Designing a minibinder for an RNase H domain

How can a small helical protein grip a surface that is partly greasy and partly polar? This site, on an RNase H type-1 domain-containing protein from unclassified Elusimicrobiota, sets a helix bearing hydrophobic side chains beside a strand offering hydrogen bonds and charges. A binder has to cover the first without leaving polar groups on the second buried and unpaired.

The target sequence: MKELVLYADGASRGNPGNAGIGVIVYDKTGKVVKTVSKYIGKTTNNVAEYNAFLTAFEEAEKLGAEKIKIFIDSELVFKQYLGEYKINNEALKVLLKKIRERVKVFSNVEVQHILRENNKEADKLANIALNIFEMGGG

The starting binder, 65 residues long: QEEESDEARRIFEKLMELLQALRTYDLDEGQLRRIRRIVRRLRPRAGGSPANRRLARIIMKLLAQ

Here is the predicted structure of the unmutated complex.
Amino acid sequence: MKELVLYADGASRGNPGNAGIGVIVYDKTGKVVKTVSKYIGKTTNNVAEYNAFLTAFEEAEKLGAEKIKIFIDSELVFKQYLGEYKINNEALKVLLKKIRERVKVFSNVEVQHILRENNKEADKLANIALNIFEMGGG
Amino acid sequence: QEEESDEARRIFEKLMELLQALRTYDLDEGQLRRIRRIVRRLRPRAGGSPANRRLARIIMKLLAQ
């Protein structure tokens, strides 16, 4: 799959709190080729958002993508990725560094900021992971 | 009576969510094992509701595949 479109979202129940991530992967025709729904432990909301963003890169690499477009709804993560916002948090610095290393494996990477209401499928995936974890006794 | 109806509704919502997730998403082995455990825990409490019993059976059949 040479070109992929990905949507990523991190969610936490509390800040910090139980956190989950969702990633949905589309091919060029708009067909869903992969979903990720994963509990990631207790984190802040920003750490969860960064983990979802990193996971999108990792899944695209596993699928053999050369060109990717990633949608995220976190303005902070988006602006920090662009270098427009300063990062003072060490955990976020580490995650962004990992992301920048992954960027290098693709011939083209586009990241776009979207409104939360346009990221519903990734949000559902993040919340499903949290619901499964919490139903199982937390 | 109201407490039993509320419990049956809450169980229904949980089972429907699990079923929809199983049909729609790529879930990992740990999540599948956790869903099995959840359904086993909910089944005794679901016994008074035919809808909940059917949902539990459907989910367990999907997990056996």

All structures and outcomes here come from computed predictions, not from measurements. Each candidate is made from the running best, initially the starting binder, and compared with it. Mutations are always in the binder.

What do Glu17Tyr and Ile38Val do to affinity for the target? They are predicted to lower it. In the first helix, Tyr17 keeps the hydrogen bond to target Asn131 and trades target Ile128 for Met135. In the second, the shorter Val38 still touches target Met135 but loses Ile132 and Gly136. Binder Asp26 also loses some of its hold on the strand. The lost contacts may be the cost, though neither mutation is isolated.

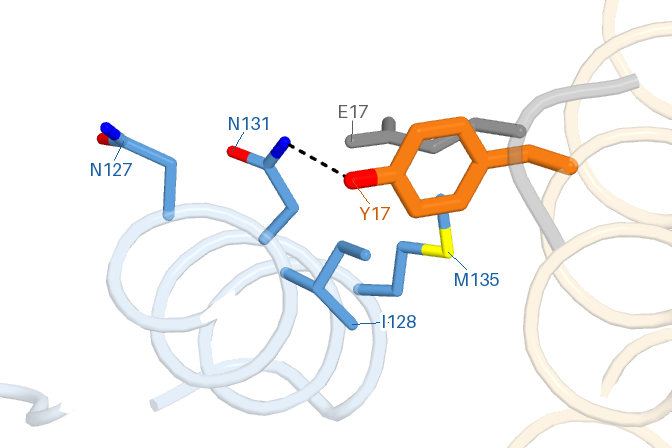
Glu17Tyr, with the old side chain gray, the new one orange, and target Asn127, Ile128, Asn131 and Met135 blue. These views use one predicted model apiece and draw its polar contacts as dashes; some don't hold up in repeat predictions, and the text doesn't count them.

Is Glu17Tyr with Arg41Met likely to make the binder stickier? No, it is predicted to be less sticky. Tyr17 again meets target Asn131 and Met135. In the second helix, Met41 rests against target Gly136 but cannot replace arginine's hydrogen bond to the Met135 backbone. Binder Gln31 and Arg34 also lose bonds to the target backbone, which may contribute.

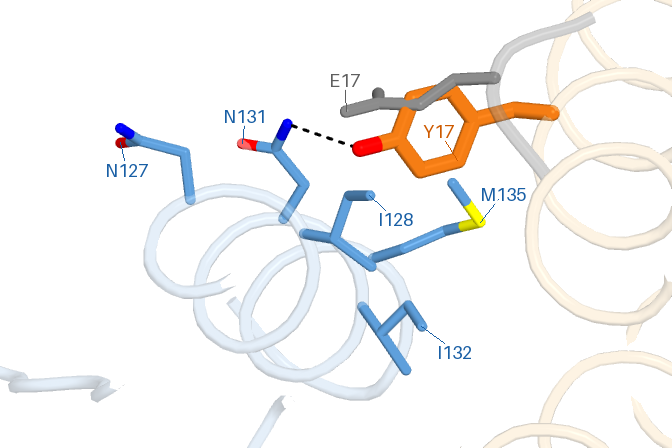
Glu17Tyr near target Ile128, Asn131, Ile132 and Met135.

Does Gln31Met represent an improvement in binding? No, a predicted regression. This second-helix position gives up a hydrogen bond to the backbone of target Ser37 and lies against Ala129 and Ile132 instead, while binder Arg34 lets go of target Gly136. Here the new hydrophobic contact apparently does not repay the polar losses.

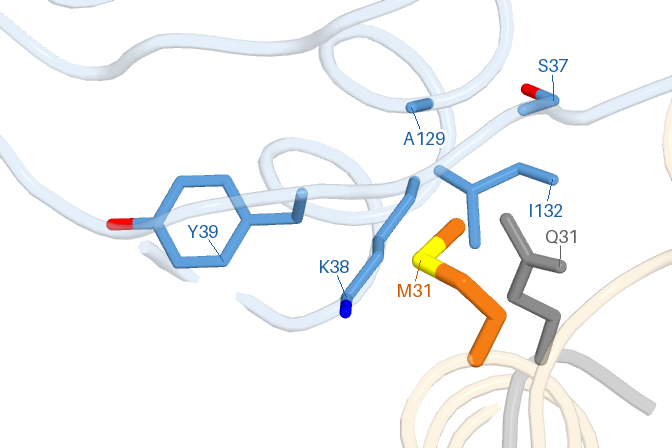
Gln31Met among target Ser37, Lys38, Tyr39, Ala129 and Ile132.

If Leu27Phe and Gln31Met were made together, would binding suffer? No, modelled binding would actually improve. In the binder's loop, Leu27 only grazes target Ser37, whereas Phe27 covers Ser37, Ile128 and Ile132. Met31 replaces glutamine's hydrogen bond with packing against target Lys38, Tyr39, Ala129 and Ile132, and binder Asp28 gains a salt bridge to target Lys38. Since Gln31Met alone fares worse, the ring probably makes the difference, either by spanning strand and helix itself or by working with the methionine. Both mutations enter the running best.

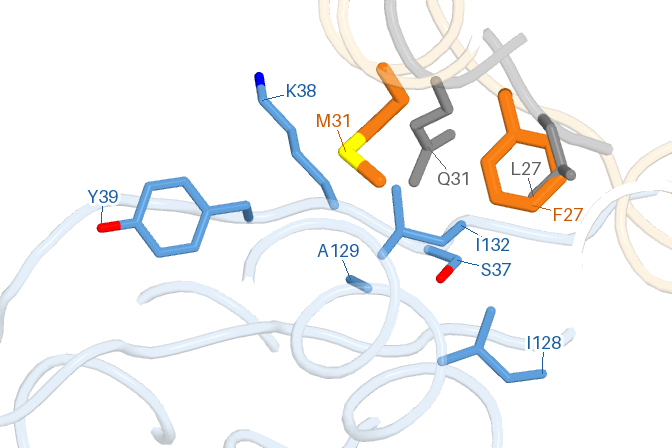
Leu27Phe and Gln31Met with target Ser37, Lys38, Tyr39, Ile128, Ala129 and Ile132.

Is Phe27His better, worse, or the same as the running best? Far worse, by prediction. No reliable bound arrangement emerges, so the new contacts are unknown. Histidine's smaller, more polar ring is presumably a poor substitute against target Ile128 and Ile132.

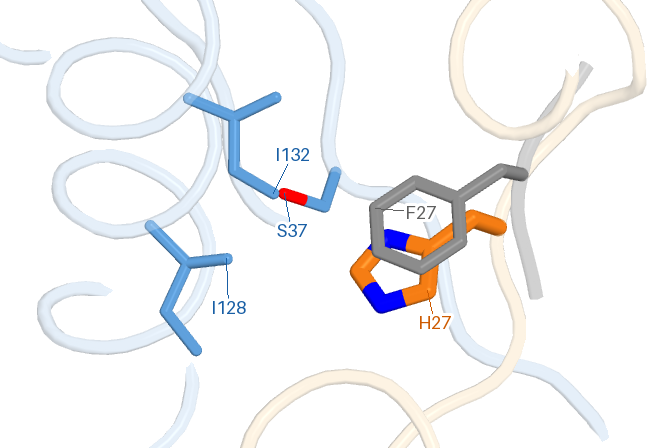
Phe27His with target Ser37, Ile128 and Ile132.

Weaker or stronger: the binder with Lys14Glu and Phe27Ser? Much weaker in the model, which cannot place it with confidence. Serine removes the loop's phenyl ring, and glutamate reverses the charge of a first-helix residue that lies against target Met135. Either could hurt.

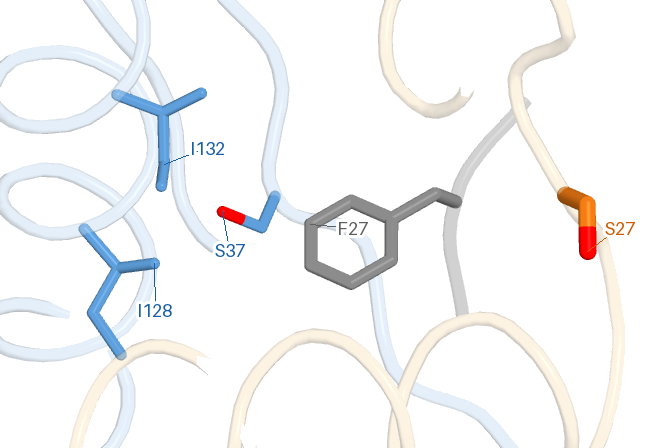
Phe27Ser with target Ser37, Ile128 and Ile132.

What do Tyr25Met and Phe27Ser do to affinity? They lower predicted affinity sharply. In the running best, loop residue Tyr25 lies on target Thr35, Leu125 and Ile128. With both loop rings gone, no dependable complex is found, plausibly because too little hydrophobic surface is covered.

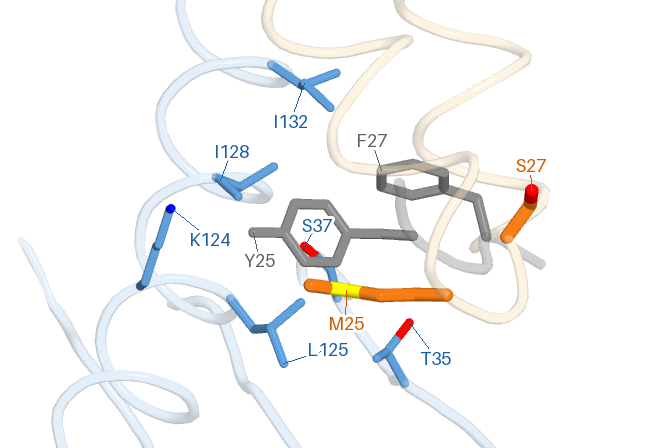
Tyr25Met and Phe27Ser, laid onto the earlier design's pose, with target Thr35, Ser37, Leu125, Ile128 and Ile132.

Is Glu13Arg likely to make the binder stickier? No, predicted binding is about unchanged. Neither side chain at this first-helix position keeps in contact with the target, which may be why the charge reversal is tolerated. It is not kept.

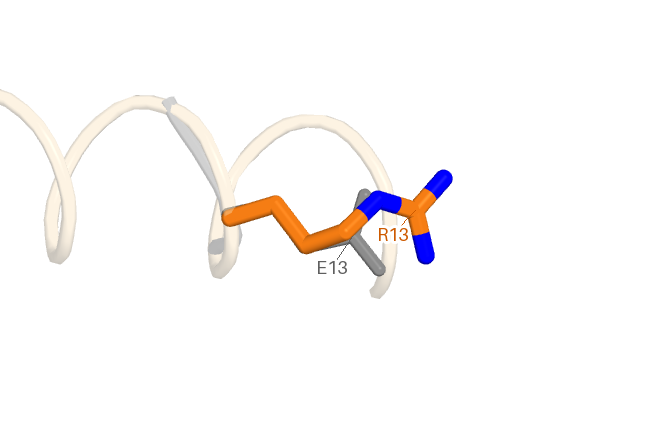
Glu13Arg, with no target residue close enough to draw.

Does Lys14Arg with Arg41Met represent an improvement? No; computed binding is neither clearly better nor worse. Arg14 leans on target Met135 as lysine does, and position 41 only brushes the target before and after. Binder Glu17 loses its hydrogen bond to target Asn131 without evident net cost. The running best stands.

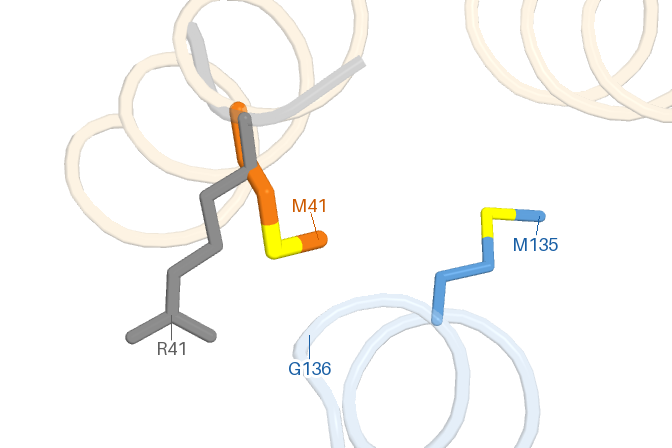
Arg41Met beside target Met135 and Gly136.

If Lys14Leu and Tyr25Phe were made, would binding suffer? Yes, predicted binding would suffer badly. Leu14 adds target Ile132 to its Met135 contact, but the binder shifts. Phe25 leaves target Thr35 and Ile128 for Ile24, Glu121 and Lys124, keeping Leu125, and binder Glu17 and Leu18 come off target Met135. Greasier side chains seem to offer no gain when the fit is disturbed.

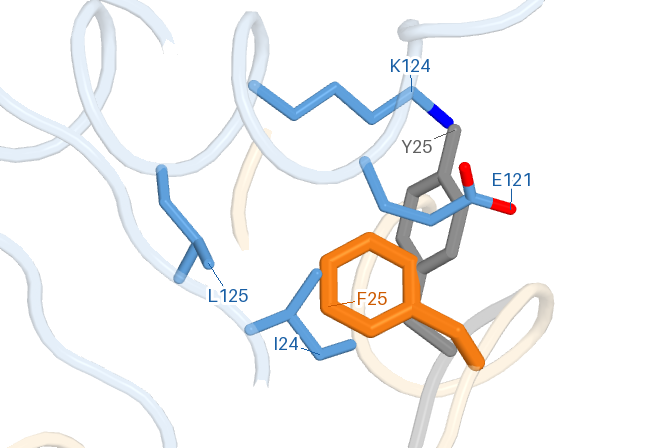
Tyr25Phe, with the old binder laid onto the new pose, near target Ile24, Glu121, Lys124 and Leu125.

Is the candidate with Tyr25Gln and Met31Asn better, worse, or the same? It is computed to be far worse. Gln25 holds none of tyrosine's contacts. Asn31 hydrogen-bonds to target Ser37 and still touches Ile132, but loses Lys38, Tyr39 and Ala129. The new polar bonds appear to be poor compensation for so much packing.

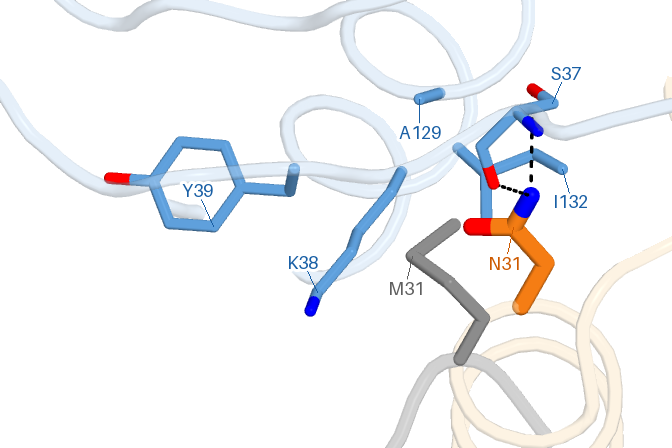
Met31Asn among target Ser37, Lys38, Tyr39, Ala129 and Ile132.

Weaker or stronger: the binder with Met16Arg? Neither, as far as the prediction can tell. This first-helix position makes no lasting target contact before or after, so the added charge probably has little to act on. Met16 stays.

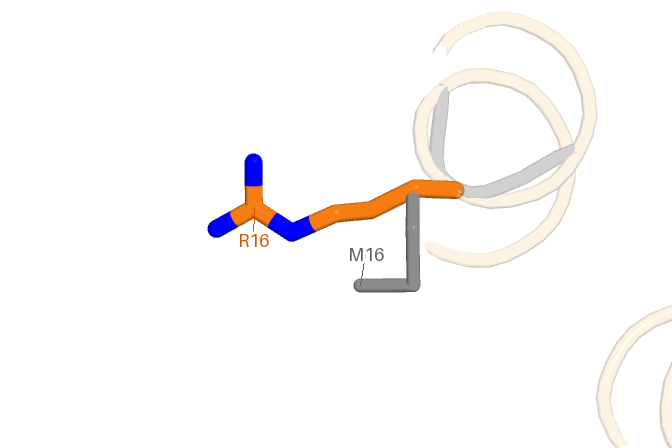
Met16Arg, with no target residue near enough to show.

What does Tyr25Phe alone do to affinity? It is predicted to lower it greatly. Phe25 retains target Thr35, Leu125 and Ile128 and adds Lys124, so the contacts do not explain the drop. Only a hydroxyl is removed, which suggests that it matters, although no hydrogen bond from it to the target is seen.

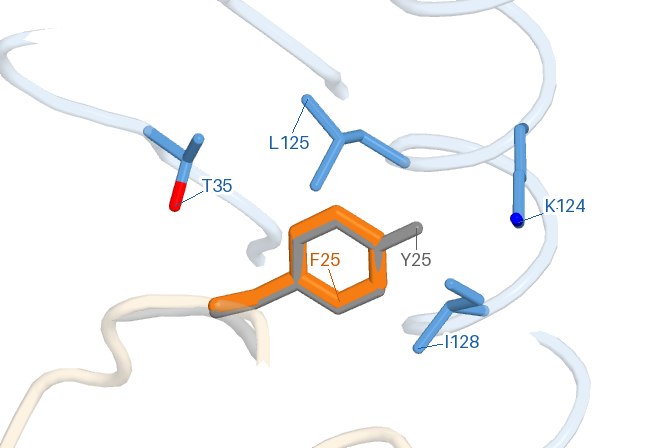
Tyr25Phe with target Thr35, Lys124, Leu125 and Ile128.

Are Tyr25Leu and Ile35Tyr likely to make the binder stickier? No, it is expected to be far less sticky, and its placement becomes uncertain. Leucine removes the tyrosine ring from the loop, while a bulky tyrosine in the second helix may crowd the spot where Ile35 meets target Ile132. Their effects cannot be separated.

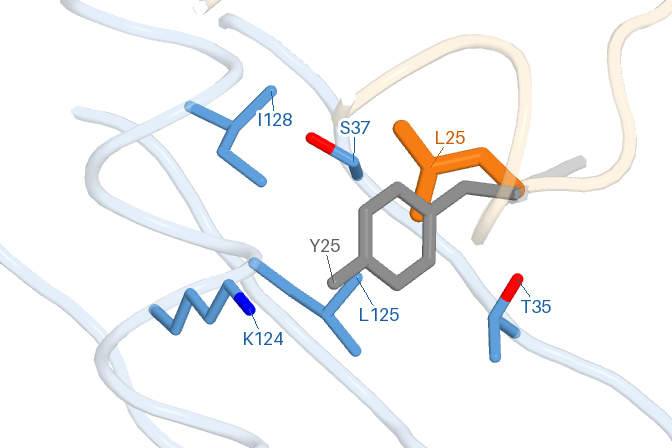
Tyr25Leu with target Thr35, Ser37, Lys124, Leu125 and Ile128.

Does Tyr25Val with Phe27Gln represent an improvement? No, a large predicted regression. Val25 touches target Ser37 and Ile128 but no longer Thr35 or Leu125. Gln27 finds no steady partner, and binder Asp28 loses its salt bridge. A small side chain and a polar one apparently cannot fill the space of the two rings.

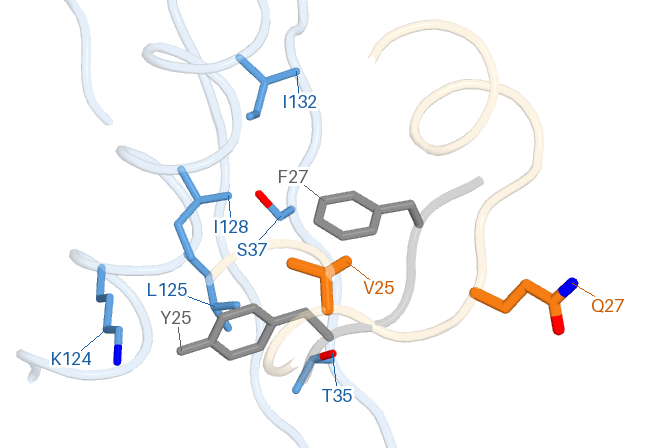
Tyr25Val and Phe27Gln with target Thr35, Ser37, Leu125, Ile128 and Ile132.

If Lys14Arg and Leu18Met were made, would binding suffer? Yes, severely in the model. Both first-helix positions still touch target Met135, but Met18 loses leucine's contact with target Ile132. Because Lys14Arg is tolerated alongside Arg41Met, suspicion falls on the loss of leucine's branched shape, though Leu18Met is not tested alone.

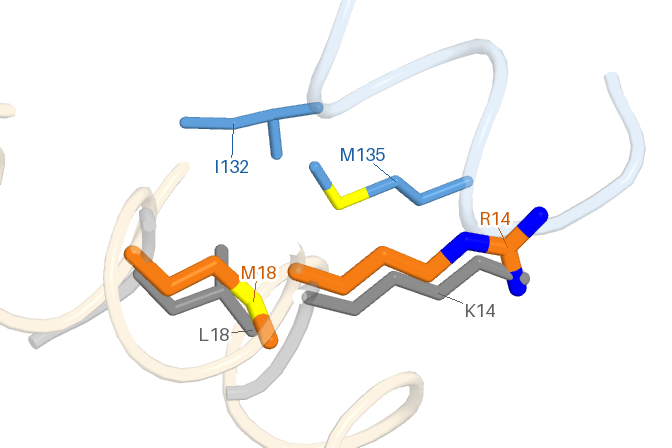
Leu18Met and Lys14Arg beside target Ile132 and Met135.

Is Glu17Tyr alone better, worse, or the same as the running best? Better, by prediction, and it is kept. Like glutamate, tyrosine hydrogen-bonds to target Asn131 and touches Met135, but it also lies against Asn131, and this extra packing may explain the gain. Its earlier losses may reflect the accompanying mutations or the absence of binder Phe27 and Met31.

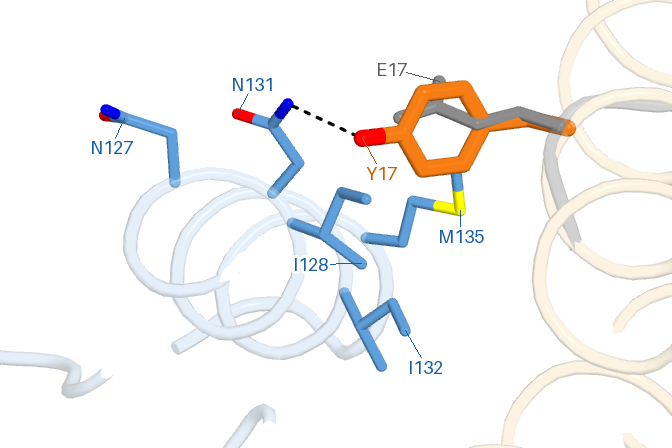
Glu17Tyr with target Asn127, Ile128, Asn131, Ile132 and Met135.

The best design overall carries Glu17Tyr, Leu27Phe and Gln31Met. It is predicted to bind far better than the start, with a confidently modelled interface.

Its sequence: QEEESDEARRIFEKLMYLLQALRTYDFDEGMLRRIRRIVRRLRPRAGGSPANRRLARIIMKLLAQ

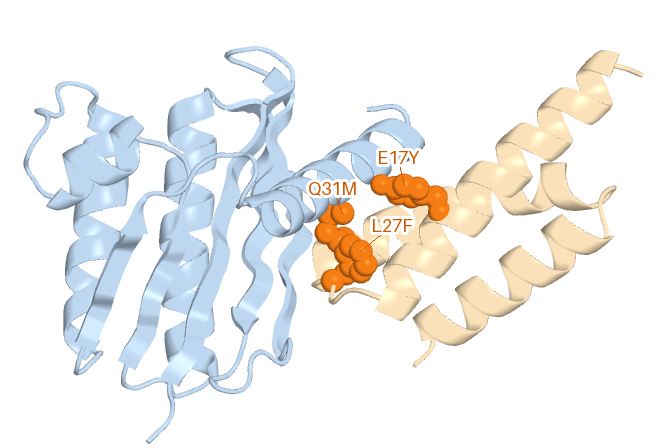
The final complex, with the target pale blue, the binder pale orange and the side chains that differ from the start as orange spheres.

What, then, does this target want from a binder? The predictions favor two aromatic rings in the binder's loop, bridging the target's strand and helix: Tyr25, hydroxyl included, on target Thr35, Leu125 and Ile128, and Phe27 on target Ser37, Ile128 and Ile132. With those in place, they favor a design with a long nonpolar Met31 across the same seam and a Tyr17 that both packs and hydrogen-bonds at target Asn131. Binder Leu18, Ile35 and Ile38 surround target Ile132 with branched hydrophobic side chains. Binder Asp26 and Asp28, never mutated, supply polar partners for target Thr35 and Lys38.

The predictions disfavor every tested candidate that replaces Tyr25 or puts a smaller, polar residue at 27, as well as Met31 without Phe27. On the weaker evidence of paired mutations, they also argue against loosening the packing at binder positions 18 and 38. Arginine at 13 or 16, away from the interface, makes little predicted difference.